# Reading a nanobody's interface with an archaeal RNase P protein

Our starting design is a 116-residue nanobody set against archaeal ribonuclease P protein component 4. All structures and binding outcomes here are computed, not measured.

The target: MSQKLAEERIRILFEEAEKRPQYAERYLKLAEKIGMRTEISIPRDLEKKYCSECYTVLRPGDNCKVRINSKNKIVEYKCLECGNTARHGYQ

The starting nanobody: EVQLVESGGGLVQAGGSLGLSCSASGLTSRLYRSGWYRQAPGKQREFVARIKWDGRTAYADTVKGRFTISRDNAKNTVYLQMNSLKPEDTAVYYCSSYDEDFNKYWGQGTLVTVSS

A model of the two together, with the target as the first chain:
Amino acid sequence: MSQKLAEERIRILFEEAEKRPQYAERYLKLAEKIGMRTEISIPRDLEKKYCSECYTVLRPGDNCKVRINSKNKIVEYKCLECGNTARHGYQ
Amino acid sequence: EVQLVESGGGLVQAGGSLGLSCSASGLTSRLYRSGWYRQAPGKQREFVARIKWDGRTAYADTVKGRFTISRDNAKNTVYLQMNSLKPEDTAVYYCSSYDEDFNKYWGQGTLVTVSS
Repeated sequence: MSQKLAEERIRILFEEAEKRPQYAERYLKLAEKIGMRTEISIPRDLEKKYCSECYTVLRPGDNCKVRINSKNKIVEYKCLECGNTARHGYQ
Repeated sequence: EVQLVESGGGLVQAGGSLGLSCSASGLTSRLYRSGWYRQAPGKQREFVARIKWDGRTAYADTVKGRFTISRDNAKNTVYLQMNSLKPEDTAVYYCSSYDEDFNKYWGQGTLVTVSS
């Protein structure tokens, strides 16, 4: 499977997880497994969309708190379901 | 069978440094991710740091800038370098890993005591 096709499949799985949050854990784990098998990381824009500790789709302002650390050019996403915080560079 | 074994725990003065390692044996597939958790007496186990197969990391707010997680894939070993240690870092530190099928494994724990 090409890496472009694998990324397309990963993006579809993220879209399905957003539409059906009750199945999100299954879809997100499959997306990660596809990525590992094809040697591609979850795209950075999608990595912000879920908690990789509890496999919840993150909705800022609902189940996720977002903070900007402008000193270090980092955006922090805190999952309110399990308490995990992910840090991502911006710009 | 898969076994995770931590080592490197001990007594260290505040401000000091300590390195932990976690060796995995018995693996039939690659580890998807590995992490460190800790539990102080009378407290719940808390997340410390995680590293995924692609090298992406995450840290608890309480250890950012002081702790560094790393991995040696050839040795199936995960490391936690702990700098600028505080008495509040005193805990039993546990290694955990997930394999490709999301089976979770835990080590036995190694005690870290930070004296002031």

Numbering runs sequentially along each chain, without an antibody scheme. The binder's Arg30, Tyr32 and Trp53 gather around target Met36, while its Arg33 and Arg50 pair with target Glu53. In CDR2, Asp54 and Arg56 reach the target's stretch from Ser41 to Glu47. In CDR3, Asp101 and Phe102 meet the helix carrying target Lys29 and Lys33.

## 1. K52N and F102I

The prediction places K52N with F102I below the running best, our starting design. Binder Lys52 only grazes the target, and asparagine makes no lasting contact. Ile102 keeps target Lys29 and adds Lys33 and Tyr55, but binder Arg33 trades its salt bridge from target Glu53 to Glu32, and binder Asp101 loses its own. We can't separate the swaps' effects.

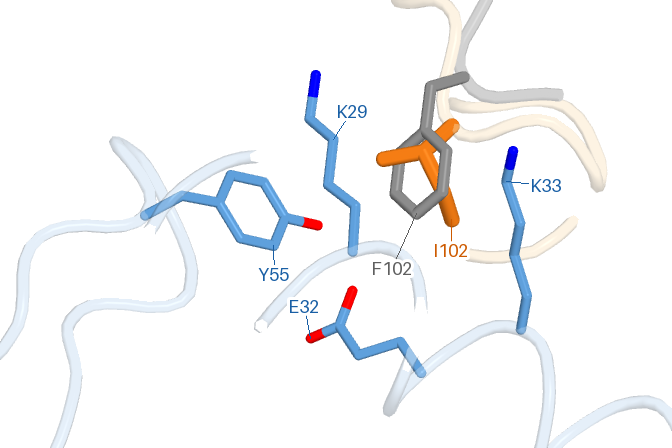
F102I near target Lys29, Glu32, Lys33 and Tyr55, with the old side chain gray, the new one orange and target residues blue. These views use one predicted model apiece and draw its polar contacts as dashes; the discussion ignores those that don't recur across predictions.

## 2. K52S and D54H

Bearing K52S and D54H, the binder is predicted to bind far less strongly, and it has no reliable placement. Bulkier histidine may be unable to reproduce Asp54's hydrogen bond to target Ser41, though shortening Lys52 could also matter.

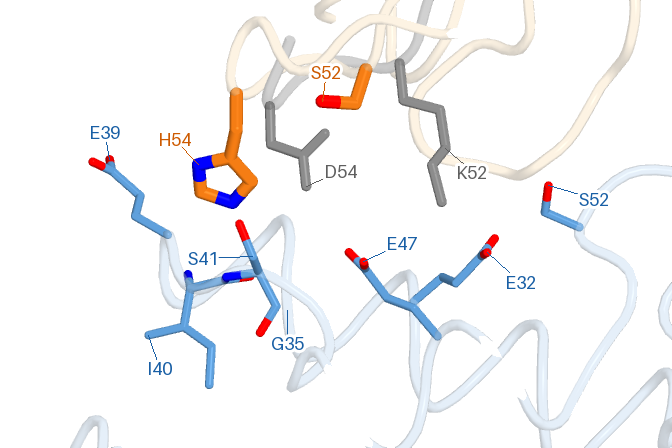
D54H and K52S, with target Glu32, Ser41, Glu47 and Ser52.

## 3. W53I and E100R

According to the prediction, the W53I and E100R variant binds far worse than the running best. Trp53 normally lies across target Gly35, Met36, Glu39 and Ile40, and Glu100 also touches Met36. Losing the broad ring or reversing the charge could hurt, but the pose is too uncertain to say.

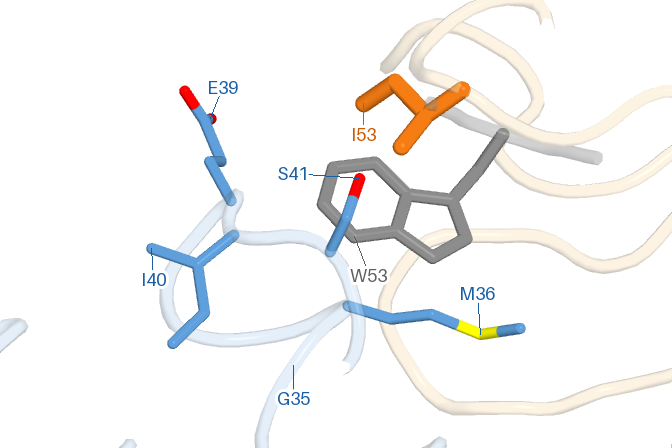
W53I beside target Gly35, Met36, Glu39 and Ile40.

## 4. Y32L and D101I

If I had to sum up the prediction for Y32L with D101I in a word, it'd be neutral. Leucine keeps target Met36 but gives up the hydrogen bond to Glu32, and isoleucine drops the salt bridge to target Lys33. Those bonds may be dispensable, or offset by binder Arg33's new bond to target Tyr55.

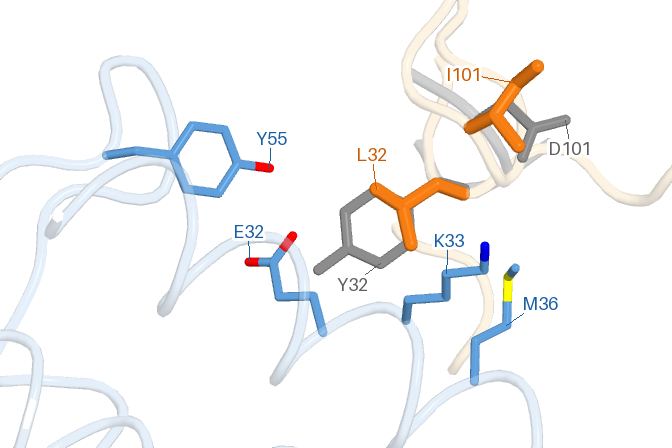
Y32L and D101I, with target Glu32, Lys33, Met36 and Tyr55.

## 5. K52H and W53Y

For K52H with W53Y, the computed call is strongly unfavorable. Histidine puts a ring where flexible lysine was, and tyrosine shrinks the neighboring ring that covers target Gly35 and Met36. No trustworthy pose emerges to show which matters.

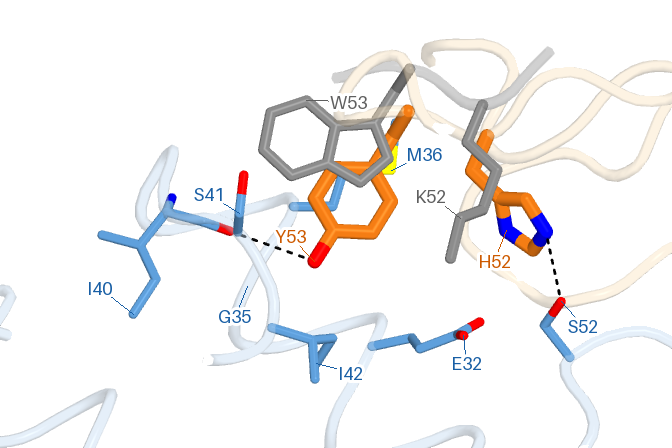
W53Y and K52H, with target Glu32, Gly35, Met36 and Ser52.

## 6. R30N and K52S

R30N with K52S lands far below the running best in the prediction, without a settled pose. Asparagine lacks the reach and charge of Arg30, which contacts target Met36 and pairs with Glu39. But K52S has now appeared in two steep declines, so it remains a suspect.

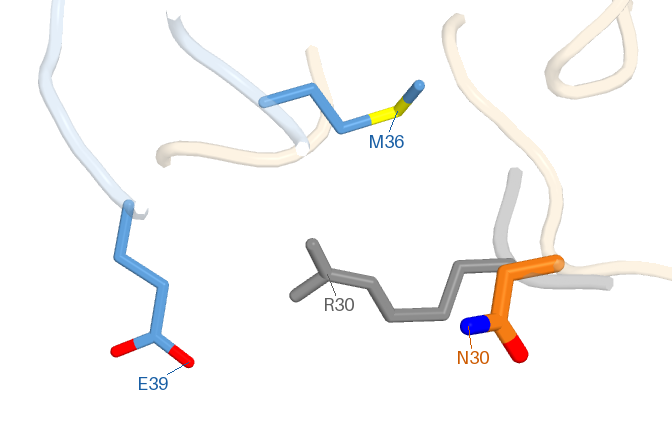
R30N next to target Met36 and Glu39.

## 7. R33Y and R56Q

With R33Y and R56Q, the binder is expected to bind much more weakly, and its position is unresolved. The swaps remove the positive charges paired with target Glu53 and Glu47, respectively. Both arginines also hydrogen-bond to target backbone, so we may be losing anchors.

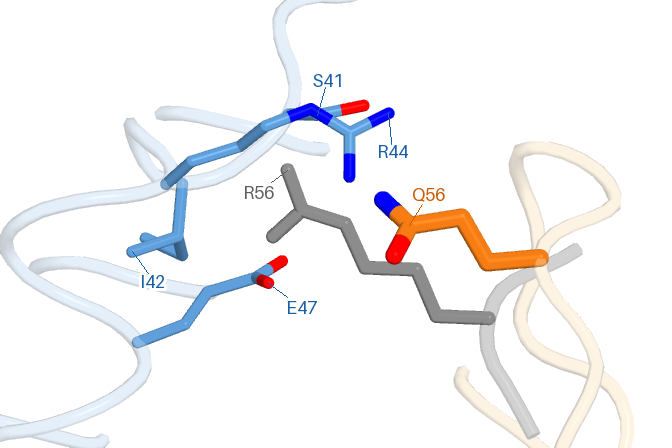
R56Q among target Ser41, Ile42, Arg44 and Glu47.

## 8. L31I and A58D

The L31I and A58D variant is predicted to bind better, and becomes the running best. Either side chain at 31 merely brushes target Met36. Asp58 brings a negative charge near target Arg87, with only light contact so far. Binder Arg50 and Tyr98 gain hydrogen bonds to target Asn84 and Tyr55, while Arg30 and Tyr32 lose theirs. The benefit may come from this resettling.

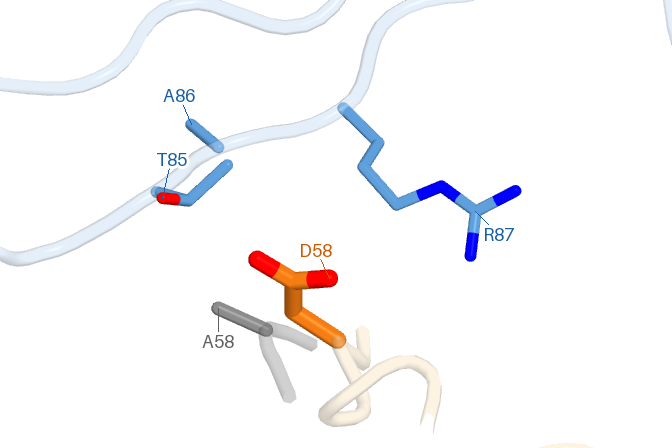
A58D facing target Thr85, Ala86 and Arg87.

## 9. Y32L and K52N

In a word, the forecast for Y32L with K52N is better, and we carry both forward. Leu32 keeps target Met36, while Asn52 gives up a salt bridge that Lys52 had acquired with target Glu47. Binder Arg33 switches from target Glu53 to Glu32, and Arg50 leaves Glu53 and gains Thr85's backbone. Perhaps the smaller residues let these arginines settle. Both swaps appeared earlier without a gain, so context seems to count.

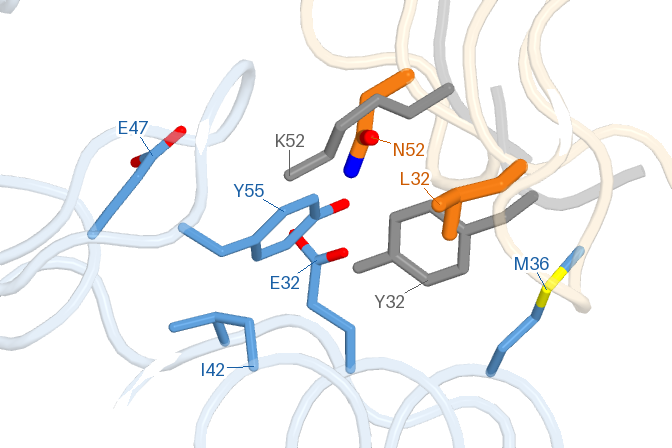
Y32L and K52N, with target Glu32, Met36, Ile42 and Glu47.

## 10. L32I and R50M

L32I with R50M draws a strongly unfavorable prediction. Isoleucine still touches target Met36, but methionine cannot supply Arg50's hydrogen bonds to target Asn84 and Thr85. Binder Arg30 and Tyr59 also lose hydrogen bonds. I suspect the missing arginine, although the pair doesn't isolate it.

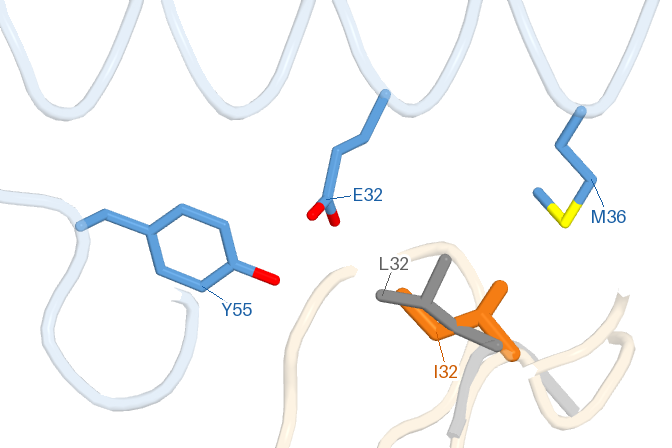
L32I near target Glu32, Met36 and Tyr55.

## 11. R33N and R50Y

Modelling puts R33N with R50Y far beneath the running best and yields no dependable pose. Arg33 had linked target Glu32, Ser52 and Tyr55, while Arg50 held Asn84 and Thr85. Both replacements can form hydrogen bonds, but probably not with arginine's geometry.

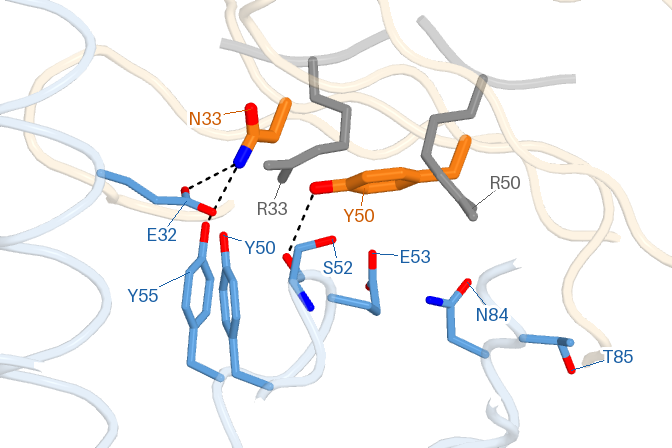
R33N and R50Y, with target Glu32, Ser52, Tyr55, Asn84 and Thr85.

## 12. R30D and R56K

Carrying R30D and R56K, the binder has far weaker predicted binding. Asp30 still touches target Met36, but loses the bond to its backbone and the bridge to Glu39. Lys56 keeps the bridge to target Glu47 but misses Ile42's backbone. Notice that keeping a charge needn't keep arginine's hydrogen bonds.

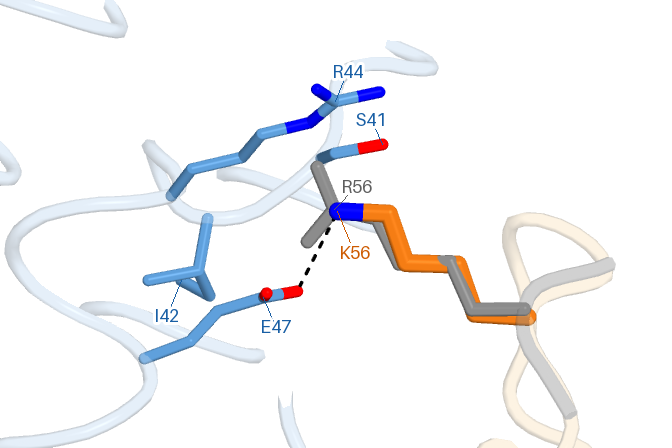
R56K alongside target Ser41, Ile42, Arg44 and Glu47.

## 13. R33Y and D101G

By prediction, the R33Y and D101G variant binds much worse. Tyr33 rests against target Ser52, without arginine's polar links, and Gly101 abandons target Lys33. Since removing Asp101 was tolerated in variant 4, Arg33 looks the likelier loss, though glycine could also loosen CDR3.

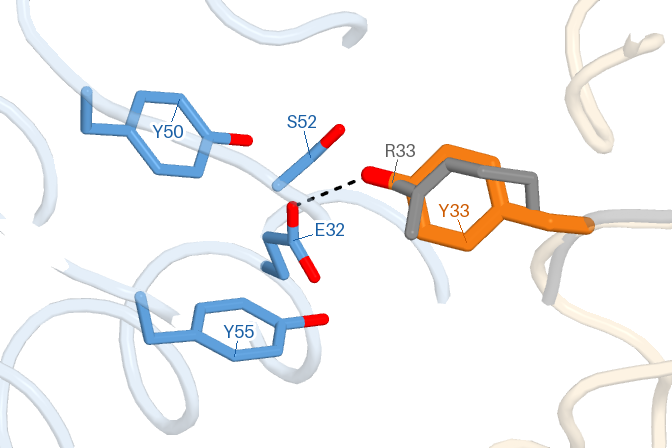
R33Y among target Glu32, Tyr50, Ser52 and Tyr55.

## 14. R50S and D58T

My word for R50S with D58T, going by the prediction, is worse. Serine falls short of target Asn84 and Thr85. In the running best, Asp58 now forms both a salt bridge and a backbone hydrogen bond with target Arg87; threonine just leans on Ala86. Both swaps seem to loosen the hold on this strand.

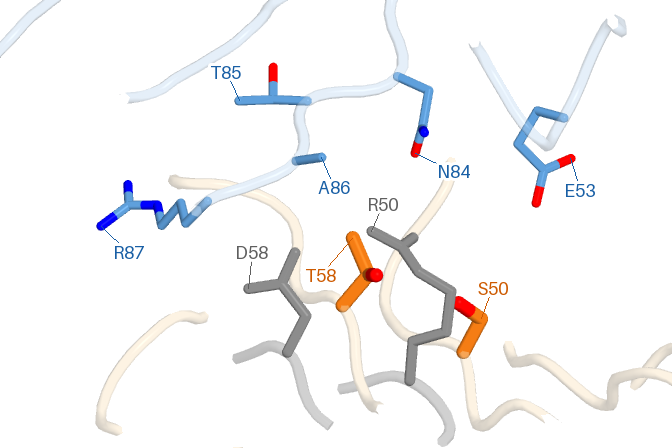
D58T and R50S, with target Asn84, Thr85, Ala86 and Arg87.

## 15. R33M and K104D

The computed verdict on R33M with K104D is heavily unfavorable, with no credible pose. Methionine is long but lacks Arg33's polar tip. Aspartate replaces the lysine paired with target Glu53, plausibly turning attraction into repulsion.

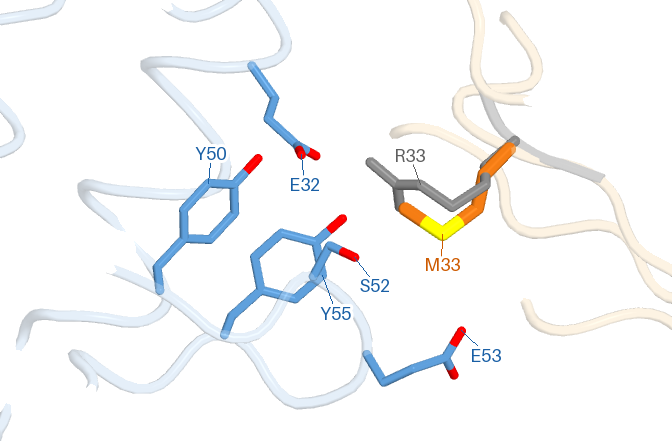
R33M laid onto the earlier design's pose, with target Glu32, Ser52, Glu53 and Tyr55.

## 16. Y98R and D101N

The prediction ranks Y98R with D101N higher, making this the running best. Arg98 keeps tyrosine's hydrogen bond to the backbone of target Glu53 and adds a salt bridge to its side chain. That may outweigh Asn101 losing the bridge to target Lys33. Binder Trp53 also shifts, bonding to target Ile40's backbone.

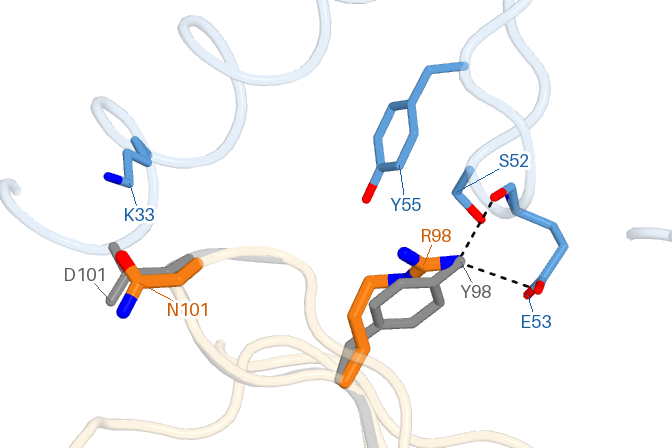
Y98R and D101N, with target Lys33, Ser52, Glu53 and Tyr55.

## 17. I31L and R98I

With I31L and R98I, the binder is expected to bind less strongly. Position 31 remains marginal, whereas Ile98 loses both links to target Glu53, and binder Lys104 no longer nestles against that glutamate. This supports, without proving, a role for Arg98.

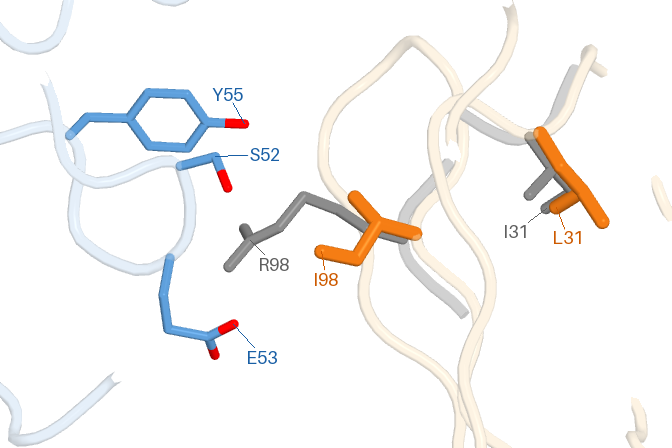
R98I and I31L, with target Ser52, Glu53 and Tyr55.

## 18. L32I and R33D

The L32I and R33D variant is modelled as binding far worse. Ile32 retains target Met36, but Asp33 makes no steady contact, bringing negative charge where arginine paired with target Glu32. Binder Arg50 also loses target Asn84. Arg33's removal is the natural suspect, though L32I accompanied another steep decline.

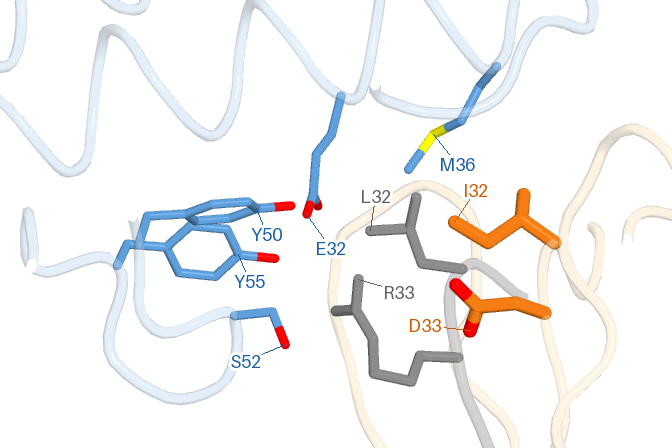
R33D and L32I, with target Glu32, Met36, Ser52 and Tyr55.

## 19. W53Y and Y59D

For W53Y with Y59D, the predicted effect is neutral, so the running best stands. Tyr53 keeps target Gly35, Met36 and the bond to Ile40's backbone, though it loses Glu32 and Ile42. Position 59 bonds to target Arg87 through its own backbone, which aspartate preserves. Variant 5's decline may therefore reflect K52H or the earlier background.

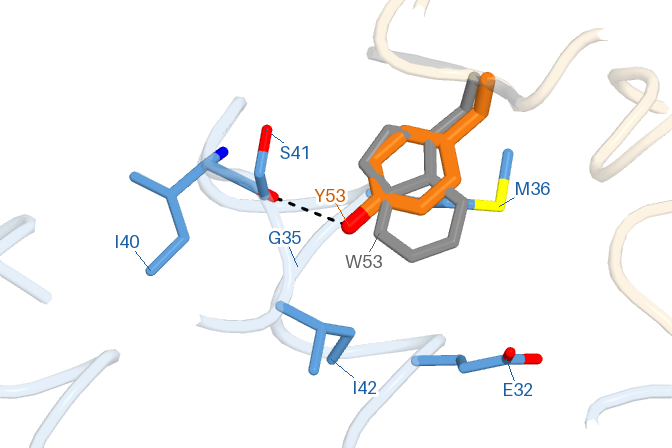
W53Y beside target Glu32, Gly35, Met36, Ile40 and Ile42.

## What this target wants

The overall best is variant 16, combining L31I, Y32L, K52N, A58D, Y98R and D101N. It has a confidently modelled interface and is predicted to bind far better than the start.

Its sequence: EVQLVESGGGLVQAGGSLGLSCSASGLTSRILRSGWYRQAPGKQREFVARINWDGRTDYADTVKGRFTISRDNAKNTVYLQMNSLKPEDTAVYYCSSRDENFNKYWGQGTLVTVSS

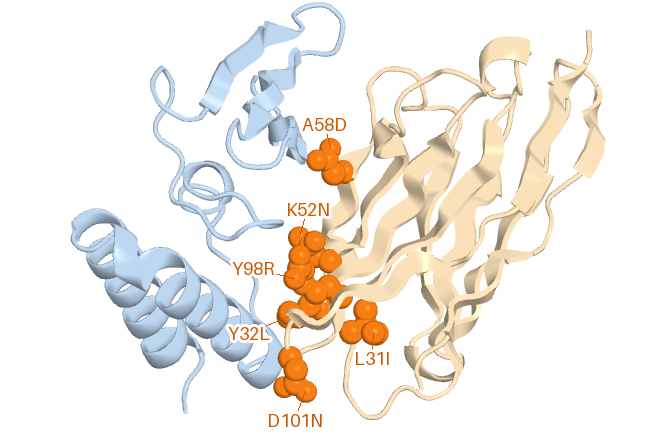
The whole final complex, with the target pale blue, the binder pale orange and side chains that differ from the start as orange spheres.

Swaps always came in pairs, so individual credit is inferred. The predictions favor long, positive side chains that also donate hydrogen bonds: binder Arg33 for target Glu32, Ser52 and Tyr55; Arg50 for Asn84 and Thr85; Arg56 for Ile42 and Glu47; and Arg98, alongside Lys104, for Glu53. Target Arg87 suits an acidic partner, binder Asp58.

Around target Met36, they favor binder Arg30, Leu32 and an aromatic ring at 53. Binder Asp54 supplies a hydrogen bond to target Ser41, and Phe102 covers target Lys29, Lys33 and Tyr55. The binder's side chains at 59 and 101 look more forgiving, and asparagine at 52 suits the later designs.

Above all, the predictions argue against replacing binder Arg33 or Arg50, since every such variant fares worse. They also discourage serine or histidine at 52, isoleucine at 32, and acids at 30, 33 or 104, where the binder faces the target's glutamates.